# Minibinder contacts on a putative nitroreductase

A leucine set just ahead of a run of lysine and arginine residues is the most distinctive feature of this site, a hydrophobic spot on an otherwise strongly basic helix. An acidic loop lies to one side and a short stretch of strand and loop to the other. The target is a putative NAD(P)H nitroreductase from Acetobacteraceae, possibly a single domain of the protein, and the binder is a helical miniprotein of 64 residues. Every structure and binding outcome described here is computed, and none is measured.

Target sequence: MMNTLDALLSRASASVLQDPAPEGEALRQILETGLRAPDHGHLRPWQFILIRGEARARWAEAVVAATLARDPETPPGLLQKRRTRINGVPLIVALGVRVKAGKIPEVEQLLSAGAAAMNMLNAAHALGFGGIWVTGANAYDPALVTALGLAPEDRLAGFLYLGTPAEPRPTPRRPALDEHLSEWTGVPAPA

Starting binder: GKEELQRIKDEQIDIVLDLDEHYGGGNQPLIKRLVRMLVELDKSSSASDEFIAKFWSIAEEVEQ

Here is the predicted structure of the unmutated complex.
Amino acid sequence: MMNTLDALLSRASASVLQDPAPEGEALRQILETGLRAPDHGHLRPWQFILIRGEARARWAEAVVAATLARDPETPPGLLQKRRTRINGVPLIVALGVRVKAGKIPEVEQLLSAGAAAMNMLNAAHALGFGGIWVTGANAYDPALVTALGLAPEDRLAGFLYLGTPAEPRPTPRRPALDEHLSEWTGVPAPA
Amino acid sequence: GKEELQRIKDEQIDIVLDLDEHYGGGNQPLIKRLVRMLVELDKSSSASDEFIAKFWSIAEEVEQ
């Protein structure tokens, strides 16, 4: 098993995935790391929804129906490739956010879901799997939010696609830290 | 020919799906423009160099 810093510094998104999916104890551990996400107000807004096996075909049809509702002229070829894509993902985790009304802004609840997603991606990587966090139109469609059993006011933070990477992943190039780092020393000059 | 046109259609569909997954959250207007081009291509008997170049230009804009 990879140590923590090695996992955090070596993970790269993998969109071409094959079996095996994480399952059993490995899947449990991956999901449990998501529960360690920082969560302002202890709201526990995350709802991880697993879509796997035969359920992927039913999910693909829900996505197709939603796509057609948004755009009835969507080409049949595009719809078929969405079905093929969804059915080819070994494990899909929908990242539900049960939005809590109150003092904690919705954006912080979404940030907590993002932290959960990042924990789960790193855990999957450390266990020898791979994945990618995707969004797209499906993450913003209210019909798909409710199809997943969430309330109309809830959100999707997107989907994790998990499995075994189909090809080796090179170590990612990282941006230069200096381009993304500054030190605040009191009062910056106006622009 | 007909086989080449189908290959172009398949390739462009793959591009649109990939872009939506990776960049689509903030780029839905551009993704929709690409989908409109796919609708036109689906009705066509050929794909001009100009059409292909325009598709690619929009696709690159999505990645920015």

The leucine is the target's L78, and its basic neighbours are K81, R82 and R85. The binder's helix 1 runs along them and reaches the target's I132 to A137, while helix 2 meets the loop carrying D71, E73 and P75. Each mutant is made from the working design, the best so far, and compared with it. All changes are to the binder.

## Helix 1 along the basic face

The mutant with L17I and D20E is predicted to be tolerated, scoring about level with the start. At binder position 17, leucine lies against the target's L78, K81 and R82, and isoleucine keeps L78 and K81 but loses R82. At position 20, the longer glutamate preserves the salt bridge to R82, while giving up aspartate's contact with target G136 and its hydrogen bond to the backbone of A137. Keeping an aliphatic group and a negative charge in place appears to be enough here. The working design stays as it is.

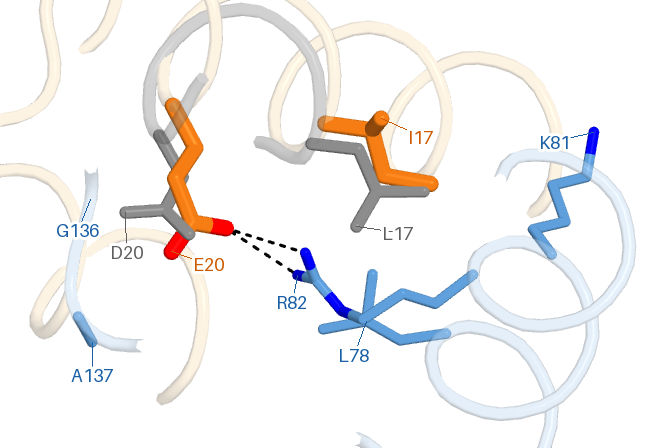
L17I and D20E beside target L78, K81, R82, G136 and A137, with old side chains in gray, new ones in orange and target residues in blue. Throughout, dashed lines are the polar contacts of just the one model drawn; the text follows the consensus of the predictions, so the two can differ.

With I13R and I15K, the design is expected to be a stronger binder. Arginine at binder position 13 rests on the target's G77, L78 and K81, just as isoleucine does, presumably using the hydrocarbon part of its side chain. Position 15 makes no lasting target contact with either residue. Elsewhere, the binder's V16 and L38 now settle against L78. Fuller burial of that leucine could explain the gain, though neither change can be credited alone. Both enter the working design.

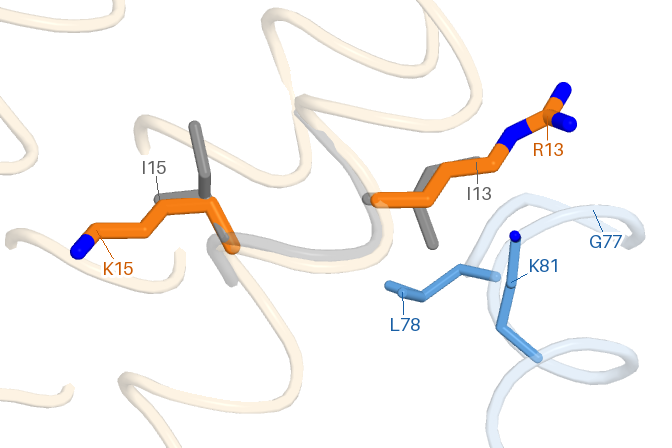
I13R and I15K, shown with target G77, L78 and K81.

## The flanks of the site

Adding H22R and E63K is predicted to be helpful. Histidine at the end of binder helix 1 sits against the target's I132, whereas arginine only grazes I132 and S15. Position 63, in helix 3, has no persistent contact before or after. These local contacts do not explain the improvement, although the binder's V35 does join the group around target L78. Both changes are carried forward.

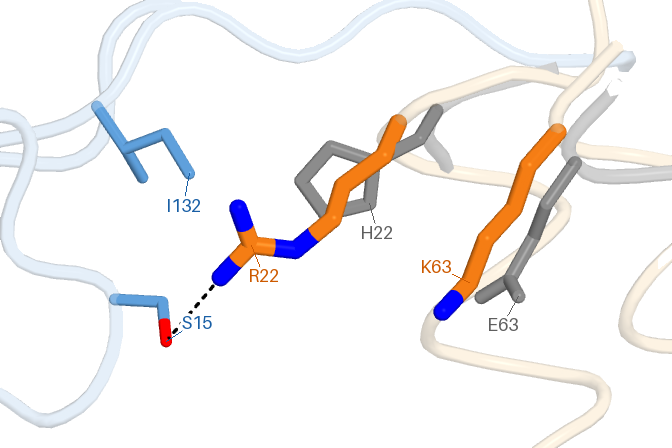
H22R and E63K, shown with target S15 and I132.

The combination of D20R and Q28D is predicted to be severely damaging, and the mutant cannot be placed on the target with confidence. In the working design, binder D20 pairs with the target's R82 and hydrogen-bonds to the backbone at G136 and A137, while Q28 in helix 2 leans on A137. Arginine at 20 would set like charge against R82, a plausible cause given that glutamate is tolerated there. Q28D may contribute too, and neither change is kept.

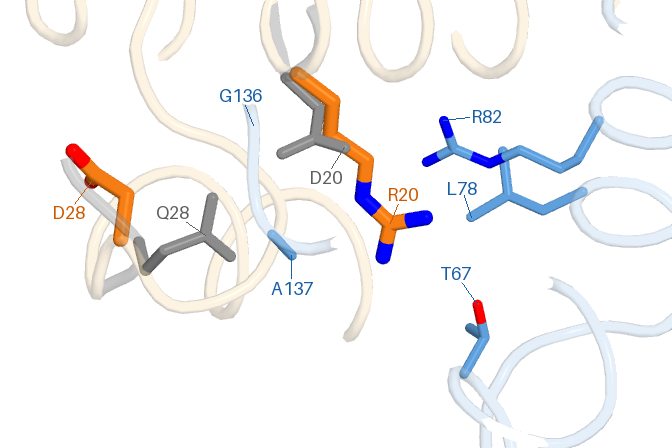
D20R and Q28D laid onto the earlier design's pose, near target T67, L78, R82, G136 and A137.

R36K, on its own, gives a poorer predicted binder. The arginine in binder helix 2 forms salt bridges with D71 and E73 in the target's loop, and lysine holds no steady contact at all. Since the charge is unchanged, the loop probably needs arginine's longer reach and its broad guanidinium group, which can engage neighbouring carboxylates together. R36 stays.

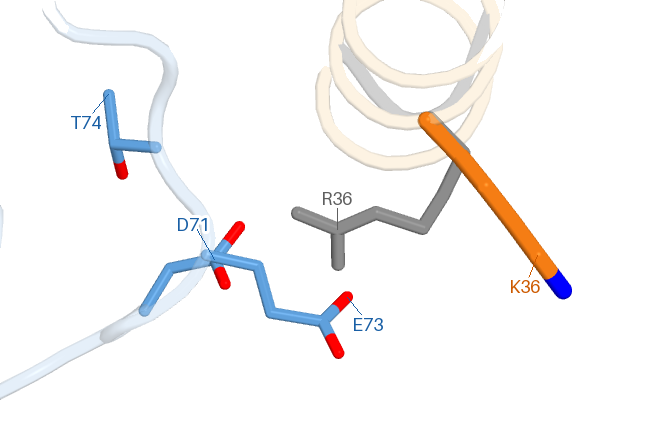
R36K next to target D71, E73 and T74.

## Around the target's L78 and K81

Together, D10P and R13W are expected to reduce affinity sharply. Binder D10 normally lies against the target's K81, and R13 against G77, L78 and K81, but the mutant has no reliable bound position. Proline within helix 1 removes a backbone hydrogen bond donor and could distort the helix, while tryptophan adds a rigid, bulky ring. The pair is dropped.

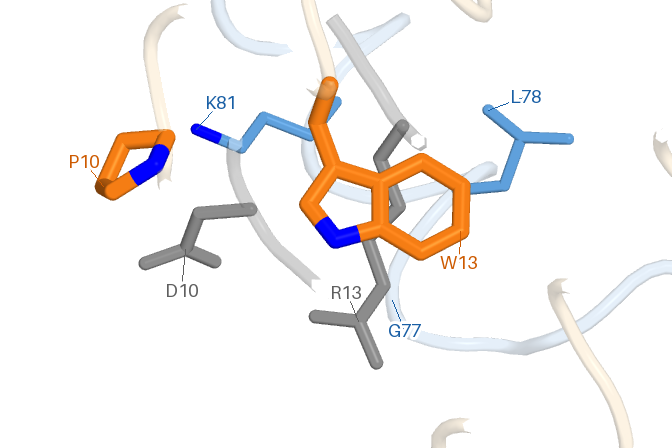
D10P and R13W laid onto the earlier design's pose, with target G77, L78 and K81.

Pairing R13W with D14S yields a design expected to be a weaker binder. Tryptophan covers the same target residues as arginine, G77, L78 and K81, so it can be accommodated, which points to proline as a likely source of the previous mutant's larger loss. Serine at binder position 14 gives up aspartate's salt bridge and only brushes K81. The binder's V35 and L38 also come away from L78. Either the missing charge pair or the looser packing could be responsible, and the working design is unchanged.

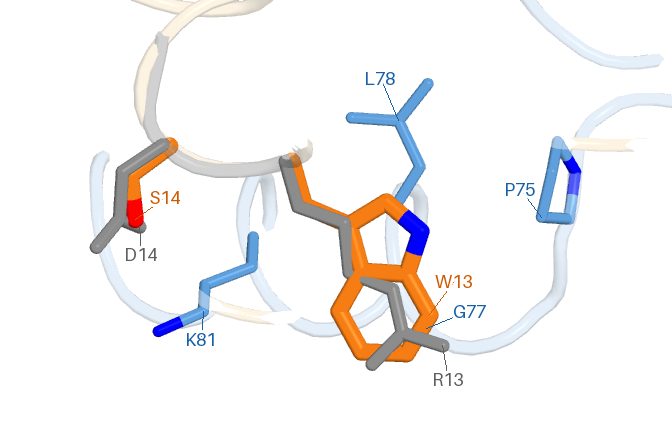
R13W and D14S beside target P75, G77, L78 and K81.

R13L with V16M is predicted to be very harmful. Locally, little moves: leucine keeps arginine's contacts with the target's G77, L78 and K81, and methionine touches L78 as valine does. Nearby, however, binder L17 loses L78 and picks up R85, V35 leaves L78, and D10 leaves K81. The new side chains may shift how the helices sit around the target's leucine, so retaining an edited residue's own contacts is no guarantee. Neither change is adopted.

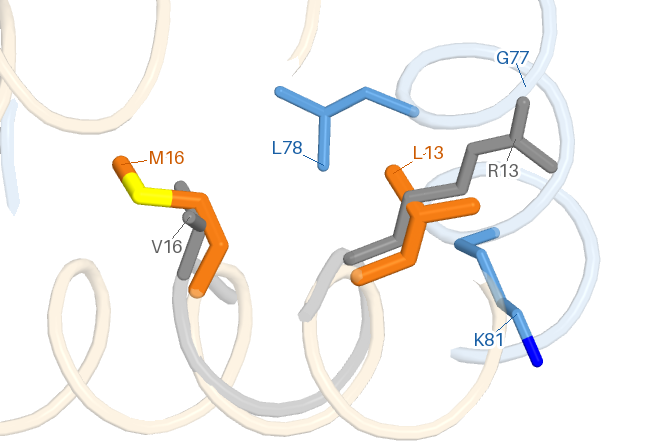
R13L and V16M with target G77, L78 and K81.

## The end of helix 1 and the adjoining helix 2

The mutant carrying E21R and R36H is a far poorer predicted binder, with no dependable model of the complex. Binder E21 ordinarily forms a salt bridge with the target's R85, rests on V134 and makes a backbone hydrogen bond with T135. Arginine reverses its charge, while the short, mostly neutral histidine is unlikely to replace R36 against target D71 and E73. Both sides of the interface are disturbed at once, and the mutant is set aside.

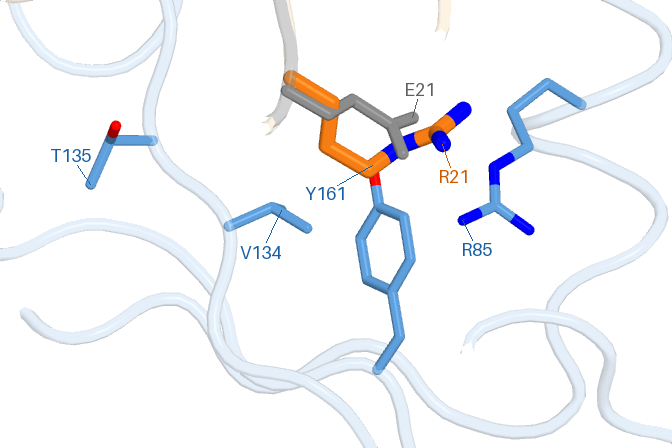
E21R laid onto the earlier design's pose, near target R85, V134, T135 and Y161.

When E21R comes with V35A, the result is again predicted to be severely damaging, and the binding position is again uncertain. R36 is intact here, but alanine shortens a binder side chain that covers target L78. Repulsion between the new arginine and the target's R85 would fit both E21R mutants, although the change is never tested alone. The working design keeps E21 and V35.

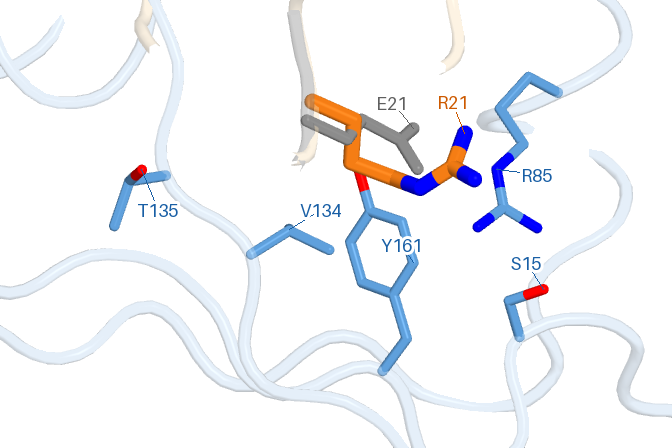
E21R laid onto the earlier design's pose, with target S15, R85, V134, T135 and Y161.

L17Y plus K32E is expected to give a much weaker binder, for which no trustworthy placement emerges. Binder L17 nestles among the target's L78, K81 and R82, a space that accepts isoleucine but may not suit a tyrosine ring. Binder K32 has only slight contact with target D71, yet glutamate there would bring like charges close. Both changes are discarded.

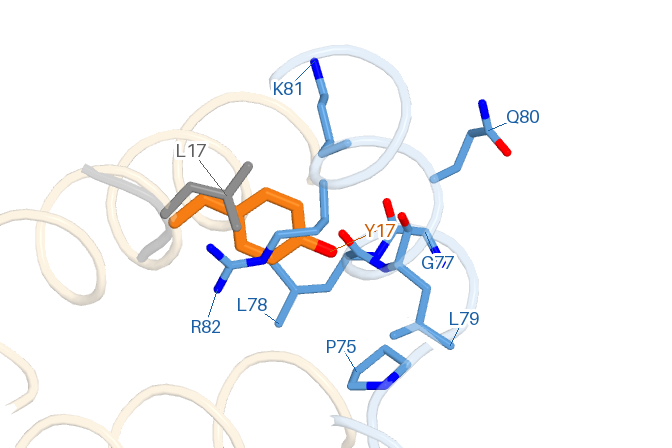
L17Y laid onto the earlier design's pose, against target P75 and G77 through R82.

Changing L17H and D42S together is predicted to be very harmful, and this complex too is modelled without confidence. Binder D42 makes only glancing contact with the target's P75, so suspicion falls mainly on position 17. A flat, polar histidine is probably a poor match for L78 and the hydrocarbon stems of K81 and R82, though D42S cannot be ruled out. Neither is retained.

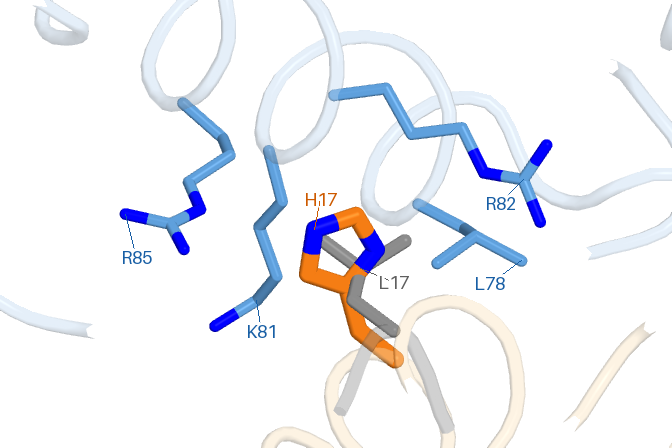
L17H among target L78, K81, R82 and R85.

## The acidic loop and the start of helix 1

R36I alone is expected to reduce affinity greatly. Isoleucine cannot form salt bridges with the target's D71 and E73 and finds no other lasting contact, and binder V35 loses its hold on L78. The arginine may therefore also help hold helix 2 against the site. It remains in the working design.

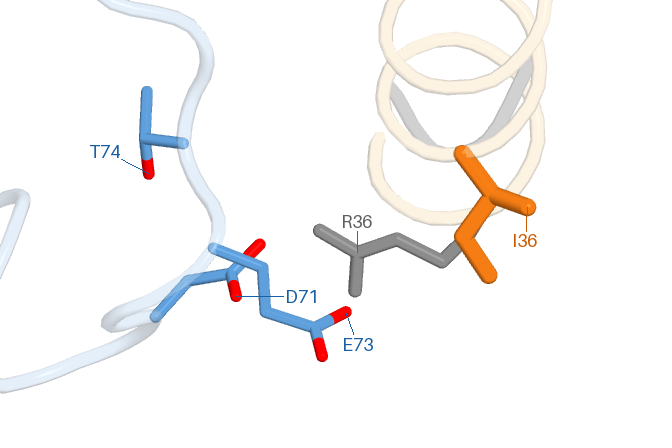
R36I beside target D71, E73 and T74.

The single change Q12F is predicted to be advantageous. Neither glutamine nor phenylalanine at this position in binder helix 1 makes steady contact with the target, so the effect appears indirect. Binder D14 gains a salt bridge and a backbone hydrogen bond to the target's R85, and L17 now rests on R85 too, while D10 no longer packs against K81. The ring might adjust the binder's own packing and reseat helix 1, but the contacts do not show how. F12 joins the working design.

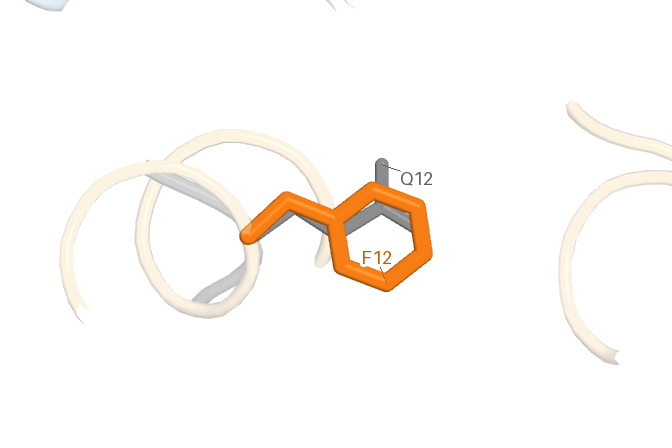
Q12F, with no target residue close enough to be drawn.

R36E makes for a far poorer predicted binder. Glutamate brings negative charge toward the target's D71 and E73, and both salt bridges disappear. The loss spreads to helix 1, where binder D14 and D18 let go of target R85. Together with the lysine and isoleucine results, this suggests that the loop calls specifically for arginine, which is kept.

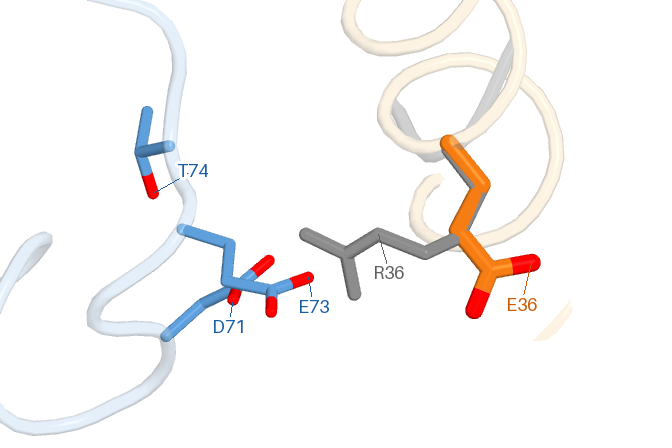
R36E near target D71, E73 and T74.

With D10W and R13S, the design is expected to be a weaker binder. Binder D10 forms a salt bridge with the target's K81 in the working design, and tryptophan replaces this with packing alone. Serine at 13 still touches L78 and K81 but no longer reaches G77, and binder D18 loses its bridge to R85. Weaker charge pairing along the basic helix is a likely explanation, though the two changes are not separated. Neither is taken up.

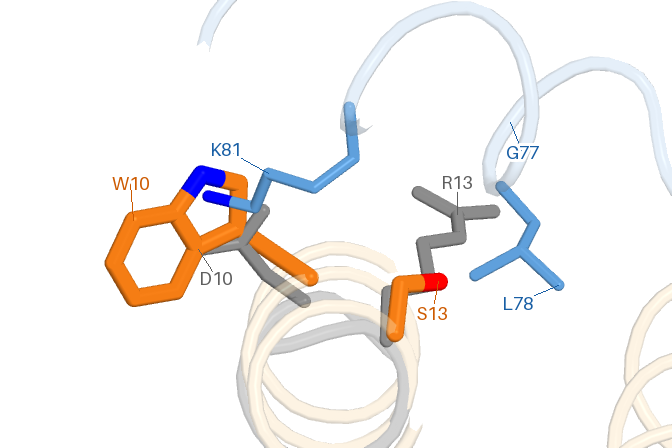
D10W and R13S with target G77, L78 and K81.

## The whole interface

The best design carries Q12F, I13R, I15K, H22R and E63K. It is a far better predicted binder than the start, and its interface is modelled with confidence.

Final binder: GKEELQRIKDEFRDKVLDLDERYGGGNQPLIKRLVRMLVELDKSSSASDEFIAKFWSIAEEVKQ

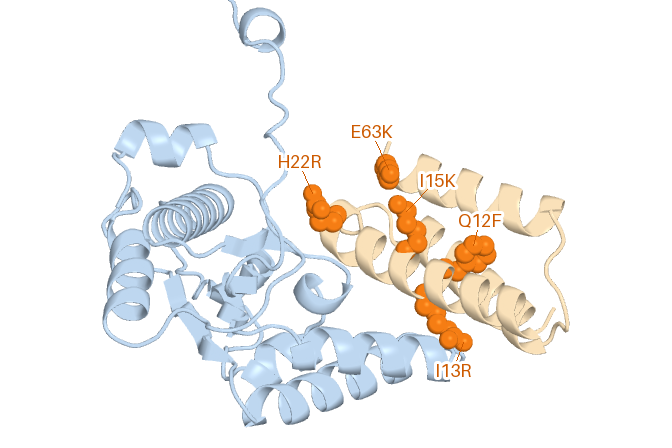
The whole final complex, with the target in pale blue, the binder in pale orange and side chains that differ from the start as orange spheres.

The predictions favor a binder that surrounds the target's L78 with aliphatic side chains, here V16, L17, V35 and L38, with V39 on nearby P75. Position 17 takes leucine or isoleucine. Arginine is the preferred residue at 13, although every comparison there involves a second change.

Around that core, the predictions favor complementary charge. The binder's acidic D10, D14, D18, D20 and E21 meet the target's K81, R82 and R85, with D20 and E21 also hydrogen-bonding to the target's T135 to A137 backbone and E21 to Y161. The clearest single requirement is arginine at binder position 36, facing D71 and E73, where even lysine falls short. Phenylalanine at 12 is favored without touching the target.

The models argue against replacing R36 and, on the less certain evidence of paired changes, against positive charge at 20 or 21, rings at 17, proline at 10, loss of the acids facing K81, and changes that loosen the packing around L78.